Biochemist: What are the two sequences?

Structural biologist: The target is an HPt domain-containing protein from Psychrosphaera, possibly just one domain of it: MKSTKFIDISELEDIFGEMDNSETCETVESLQADFILKLSVLTNCVEQNDISTFKLNAHSLKSNCCYLGATELNQNSYQLELTTSFKDDNFSSNWATFKNTFDSTMSEIQETIEQLK

The starting binder is a 75-residue minibinder: SKLKKQLEKLEEALKKLEEEFSYYKEEYEKLSSSGDGDDGSTKIIEALKMSMSNMAKLKVRIVRNVKKIEEELKQ

The two are predicted to dock like this:
């Protein structure tokens, strides 16, 4: 059995109560859609040099990670929230790390959705 | 008690969700009141609306669970 390295869906029941597979799938899909949207917004902010909107969306993504127990993505999002310039070497490293963790987290989310359907 | 500890966790989650919703609502109102129809603002406005809608759905589920636990604690 693969570990829940990037997400912990027991958090869903702790926060949202008992749900059947259909309700759980809807909730996870809603969070997945939000994460994907926020990655798109963050990427656009880097392209447009919009640090203010970037920090807003990093903060929101950080908070939403708690619903899925996504501890590593939560920490990576916190580091992005601290960004003061996209030209810093620290940002380049933090951004690359975040995207790698994001991809791994999305893969586990997608596997979870497929198991619930 | 386990129920009391779980209730505290849920109330904290609900507080965070309400704070995030308020923050997004303020940003939505700021961008919408500017009256600027450029493409960048339109994308951000739609993203904010989707996030607020998702938060509203999550809030409903949390509130249901809080009520269940509060009733169990009264027994």
């Amino acid at each position: 059995m693969k570990s829940t390295k990037f997400i912990d869906i027991s958090e869903l029941e702790d926060i949202f109560g008992e749900m059947d597979n259909s309700e759980t799938c809807e909730t996870v899909e809603s969070l997945q859609a939000d994460f994907i949207l926020k990655l798109s917004v963050l990427t656009n902010c880097v392209e447009q040099n919009d640090i203010s909107t970037f920090k807003l969306n990093a903060h929101s993504l950080k908070s939403n990670c708690c619903y899925l127990g996504a501890t590593e993505l939560n920490q990576n999002s916190y580091q992005l929230e601290l960004t003061t310039s996209f030209k810093d070497d620290n940002f380049s490293s933090n951004w690359a790390t975040f995207k790698n963790t994001f991809d791994s987290t999305m893969s586990e989310i997608q596997e979870t959705i497929e198991q619930l359907k | 008690s386990k129920l009391k500890k779980q209730l505290e966790k849920l109330e904290e989650a609900l507080k965070k969700l309400e704070e995030e919703f308020s923050y997004y609502k303020e940003e939505y109102e700021k961008l919408s009141s500017s009256g600027d129809g450029d493409d960048g603002s339109t994308k951000i406005i739609e993203a904010l609306k989707m996030s607020m809608s998702n938060m509203a759905k999550l809030k409903v589920r949390i509130v249901r669970n809080v009520k269940k636990i509060e009733e169990e604690l009264k027994q």

Biochemist: And the site?

Structural biologist: It is mostly helical. The target offers nonpolar side chains at I15, F16, L37, L56 and Y67, among polar ones such as D14, D34, K38, H59 and S60. The binder meets it with two helices. Every structure and binding effect here is a model prediction, not an experimental finding.

Biochemist: What happens with E20L+L58V+N65V?

Structural biologist: Predicted binding is unchanged, so the starting design remains the baseline. In binder helix 1, leucine 20 cannot keep glutamate's hydrogen bond to target S63. In helix 2, the shorter V58 only grazes target F16 and leaves Y67, while V65 still rests on F16 but drops asparagine's bonds to the target backbone. The contacts don't explain why this costs so little.

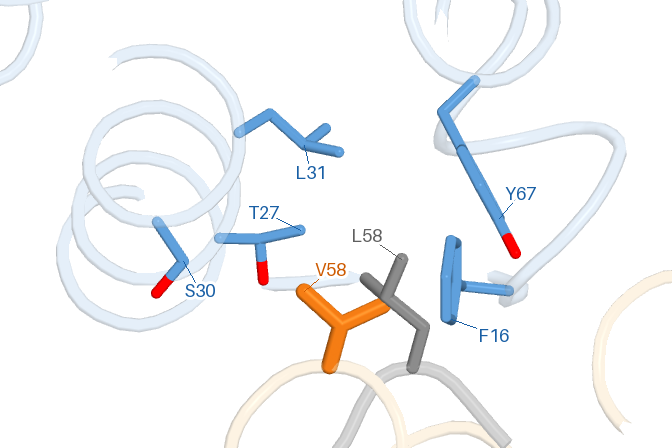
L58V near target F16 and Y67, with the old side chain gray, the new one orange and target residues blue. Each close-up shows one of several predicted models, with close polar atoms joined by dashes; only those that persist from model to model count as bonds in the text.

Biochemist: And L10A+L17Y+Y24L, all in helix 1?

Structural biologist: This mutant is predicted to be neutral and is not kept. Binder A10 only brushes target I15, where leucine made solid contact, though binder A13 now meets I15. Position 17 skims target Y67 as either residue. Binder L24 loses the tyrosine ring's contact with target L56 and S60.

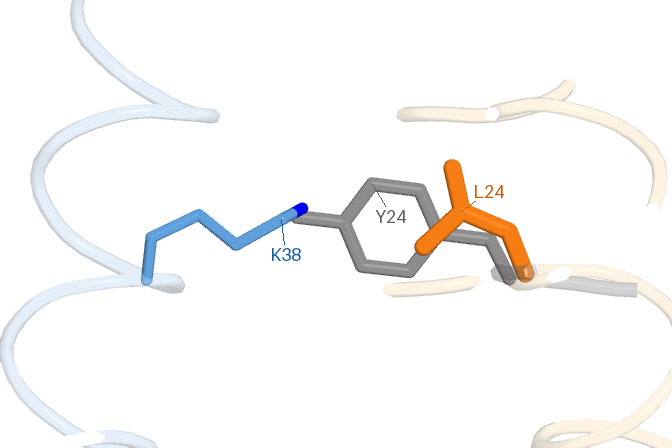
Y24L near target K38, with the old binder laid onto the new pose.

Biochemist: What about E20H alone?

Structural biologist: Predicted affinity holds steady, and the baseline stays. Histidine keeps the hydrogen bond to target S63 and adds one to H59, while binder N54 loses its bond to target S30. Position 20 seems to accept either polar side chain.

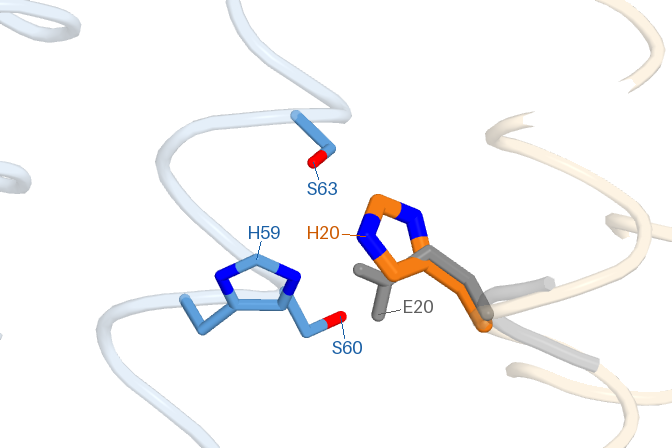
E20H beside target H59, S60 and S63.

Biochemist: How does R61Q, in helix 2, fare?

Structural biologist: There is no predicted gain or loss, so arginine stays. The shorter, uncharged glutamine gives up target M19 and the salt bridge to E26, but still lies against F16 and hydrogen-bonds to T27. That suggests the salt bridge is dispensable.

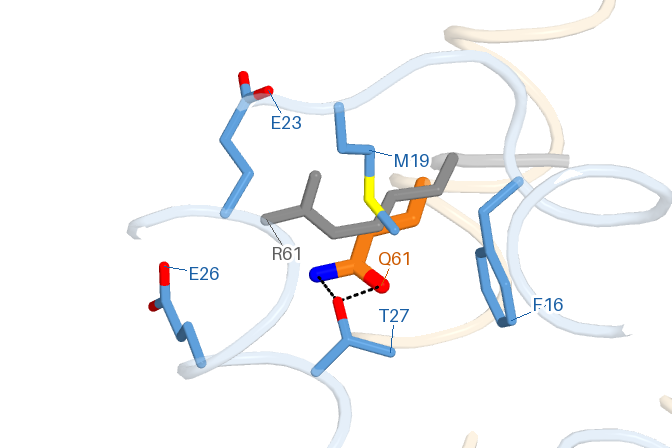
R61Q with target F16, M19, E26 and T27.

Biochemist: What does Q6N+L17Y+N54L do?

Structural biologist: It leaves predicted binding unchanged and is set aside. In helix 1, the shorter N6 no longer reaches the backbone of target D14, while Y17 settles against target Y67. In helix 2, L54 trades a hydrogen bond to target S30 for packing against S30 and D34. These effects may cancel, or each may be small.

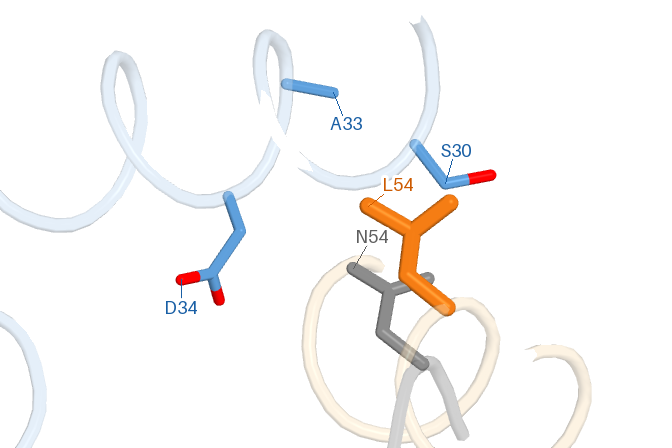
N54L beside target S30, A33 and D34.

Biochemist: And Y23F, in helix 1?

Structural biologist: Removing the hydroxyl is predicted to be neutral, so tyrosine stays. Either ring lies against target L56, which suggests that the contact needs only the nonpolar part.

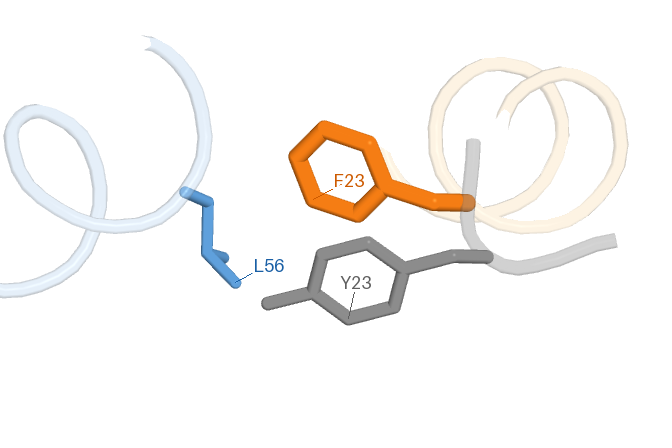
Y23F beside target L56.

Biochemist: What about L10S, in the same helix?

Structural biologist: Predicted affinity rises, and this becomes the baseline. Leucine leaned against target I15, whereas serine hydrogen-bonds to that residue's backbone. Binder Q6 loses its bond to the backbone of target D14. A small hydroxyl group may suit this accessible stretch of backbone better than nonpolar bulk does.

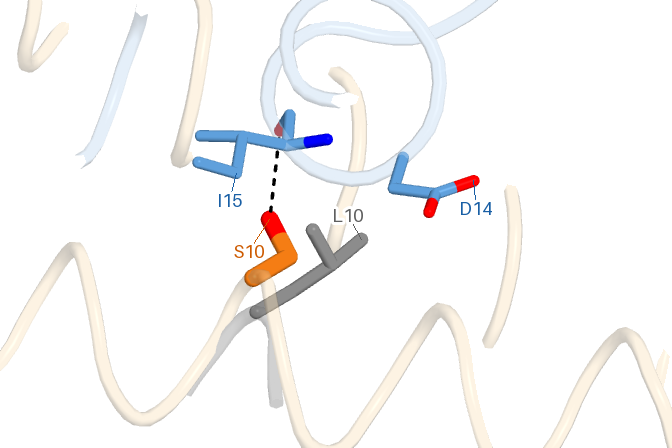
L10S beside target D14 and I15.

Biochemist: How does E27G+D38S+M50Q do on top of that?

Structural biologist: It brings a large predicted gain, and all three changes are carried forward. In helix 2, Q50 rests against target L37, which methionine touched at the start but no longer steadily does in the serine baseline. G27 in helix 1 just grazes target L56, and loop position 38 has no steady contact either way. Elsewhere, binder E20 bonds to target H59, binder Y24 meets target N57, and binder I44 meets target N44, while binder N54 loses target S30. Removing two acidic side chains might help against an acidic target, but no single change can be credited.

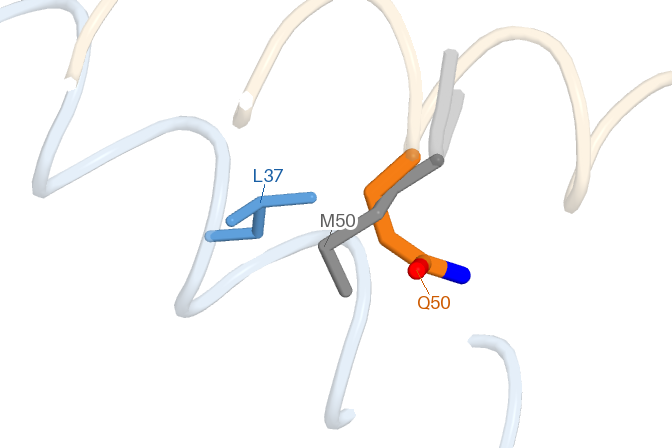
M50Q beside target L37.

Biochemist: What happens with L58F, in helix 2?

Structural biologist: Predicted binding is reduced, so leucine stays. It already contacts target F16, L31 and Y67, and phenylalanine adds T27. Elsewhere, binder Y24 loses target N57, binder I44 loses target N44 and binder N54 loses its bond to target D34, although other contacts form. The ring may shift how the helices sit in this background.

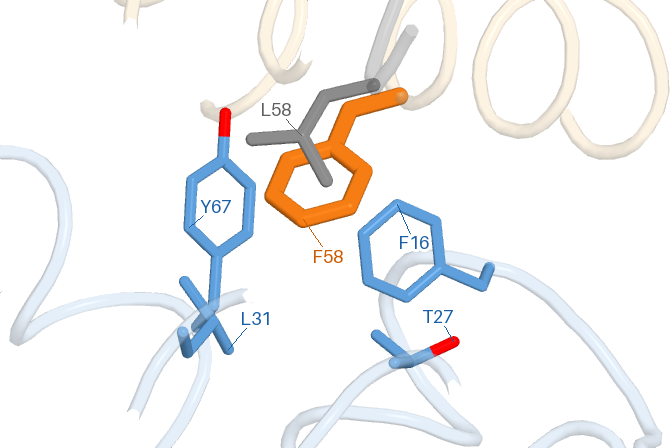
L58F among target F16, T27, L31 and Y67.

Biochemist: And L31K, in helix 1?

Structural biologist: That change is predicted to be beneficial and joins the baseline. Leucine only skimmed target D50 and T53, whereas lysine forms a salt bridge with D50. A long, positive side chain suits an acidic neighbour, and this plausibly outweighs the hydrogen bond lost between binder S51 and target D34.

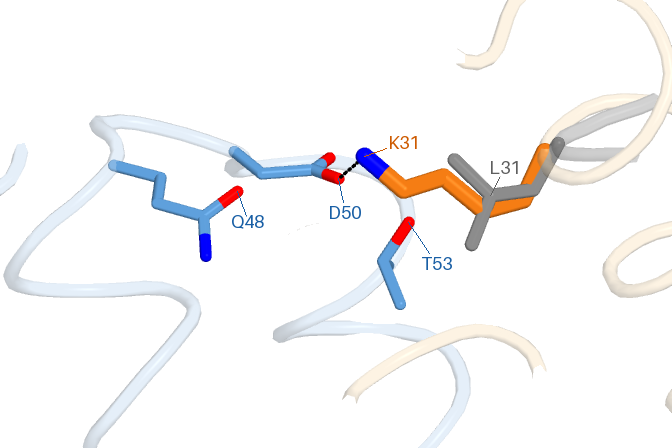
L31K near target Q48, D50 and T53.

Biochemist: What about G40V, in helix 2?

Structural biologist: Predicted affinity stays level, and glycine is retained. Its backbone hydrogen-bonds to target Q48, while valine instead lies against target N44 and Q48. Binder K31 and S38 pick up bonds to Q48, so this looks like an even exchange.

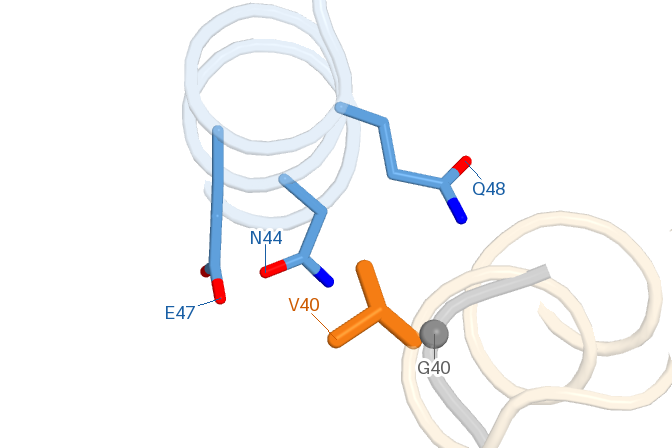
G40V near target N44, E47 and Q48.

Biochemist: How does K9L+Y24R+A47S fare?

Structural biologist: The result is a large predicted loss, and the baseline stays. In helix 1, L9 forfeits lysine's salt bridge to target D14. Binder Y24 lay across target L56, N57 and S60 and hydrogen-bonded to N57; arginine instead bonds to target N64 and brings its positive charge close to target K38. In helix 2, S47 keeps alanine's contact with target L37, but binder G40 and I44 lose their partners. Charge repulsion and the missing salt bridge are both plausible causes, and this mutant cannot separate them.

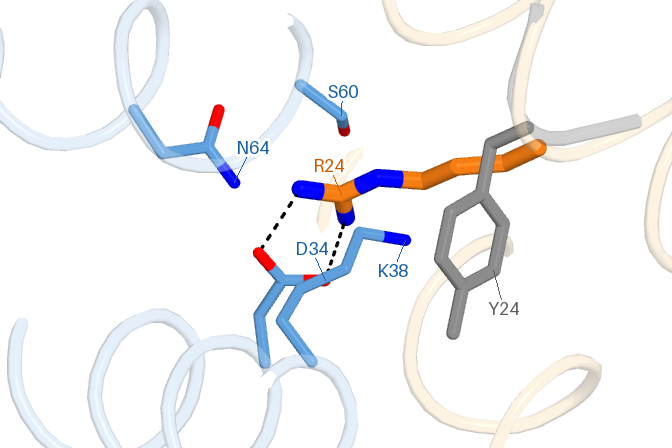
Y24R near target D34, K38, S60 and N64, with the old binder laid onto the new pose.

Biochemist: And S10N+L17I+M55L?

Structural biologist: Predicted affinity falls, so none is kept. Binder N10 bonds to the backbone of target D14 rather than I15, and takes up contact with I15 as binder A13 loses it. Position 17, and position 55 in helix 2, barely reach the target before or after. Binder G40 also loses its bond to target Q48. Asparagine may fit less well than serine, but its effect is not isolated.

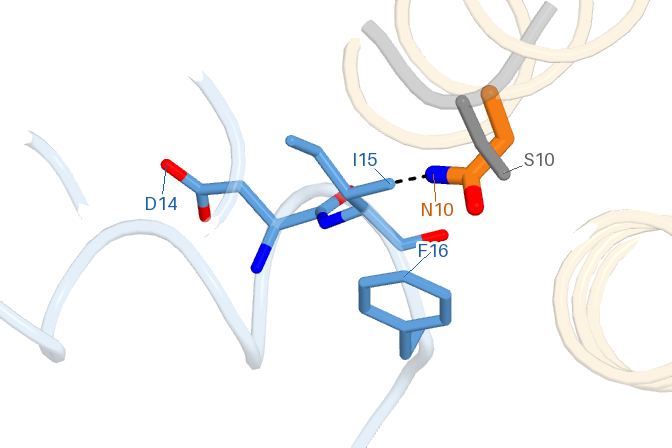
S10N beside target D14, I15 and F16.

Biochemist: What does I62M do in helix 2?

Structural biologist: Predicted binding is unchanged, and isoleucine stays. Both residues nestle against target I15 and F16, and the longer methionine also reaches Y67. Binder S10 switches its backbone partner from target I15 to D14. Either nonpolar side chain seems to cover this patch adequately.

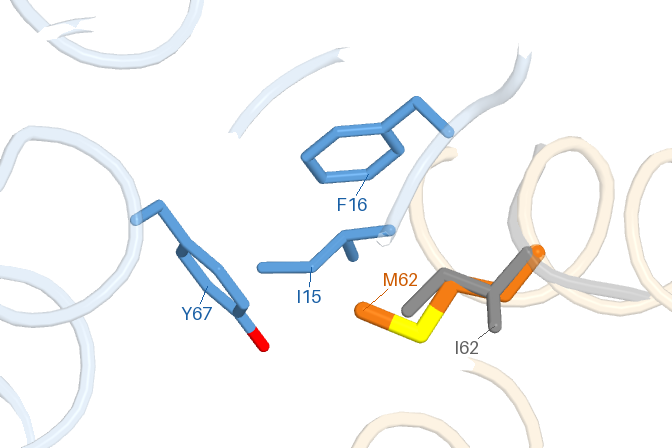
I62M against target I15, F16 and Y67.

Biochemist: What about E20D+Y23T+L58F?

Structural biologist: The combination is predicted to be neutral and is not adopted. Binder D20 keeps the bond to target H59 and adds S63. Binder T23 only brushes target L56, where tyrosine covered L56 and H59. Binder F58 keeps target F16 but now lies toward S30, L31 and D34 instead of Y67. Since L58F alone gave a predicted loss, its effect may depend on the surrounding changes.

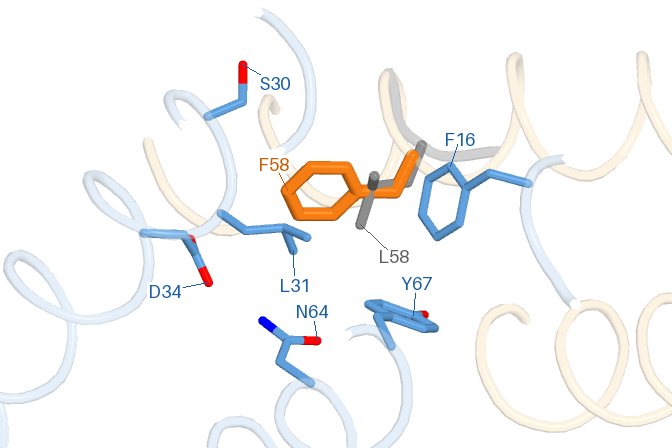
L58F with target F16, S30, L31, D34 and Y67.

Biochemist: And L17I+Y23A+Y24N, in helix 1?

Structural biologist: That mutant is predicted to be deleterious, so the baseline stands. Binder I17 gains packing and a backbone hydrogen bond with target Y67. However, A23 hardly reaches target L56, and N24 offers a bond to target S60 in place of the ring's broad contact. Binder L58 also loses target Y67. Other mutants tolerate replacing one tyrosine, so removing both may leave too little cover over target L56.

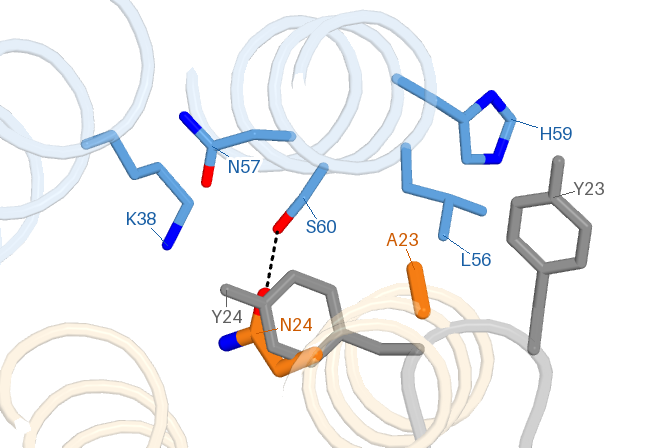
Y24N and Y23A near target L56, N57, H59 and S60.

Biochemist: Which design comes out best overall?

Structural biologist: The one carrying L10S+E27G+L31K+D38S+M50Q, with a large predicted gain over the start and a confidently modelled interface: SKLKKQLEKSEEALKKLEEEFSYYKEGYEKKSSSGDGSDGSTKIIEALKQSMSNMAKLKVRIVRNVKKIEEELKQ

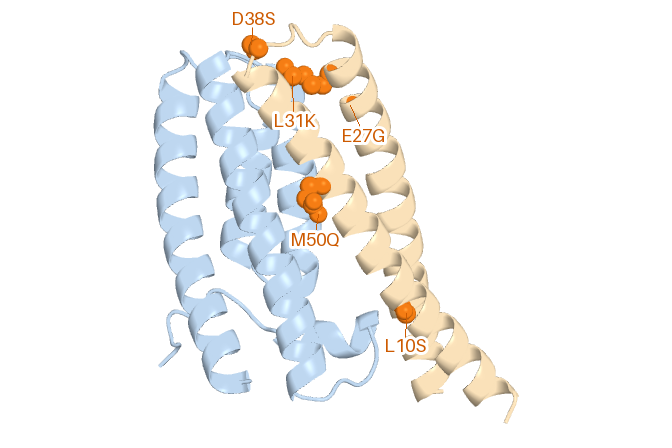
The final complex, with the target pale blue, the binder pale orange and the side chains that differ from the start as orange spheres.

Biochemist: So what does this target want from a binder?

Structural biologist: The predictions favor nonpolar cover with well-placed polar partners around it. Binder L58 and I62 cover the patch formed by target I15, F16 and Y67, flanked by binder R61 and N65. Binder Y23 and Y24 cover target L56, and binder A47 and Q50 meet target L37. The clearest single preferences are serine at binder position 10, for the backbone of target I15, and lysine at 31, for target D50. Binder G27, S38 and Q50 are favored as a set. Positions 20, 40, 61 and 62 tolerate the single substitutions tried, as does 23 with phenylalanine.

The predictions argue against L58F on its own. With less certainty, since these changes came in groups, they also argue against removing both tyrosines, placing a positive charge at binder position 24 near target K38, and giving up the salt bridge from binder K9 to target D14.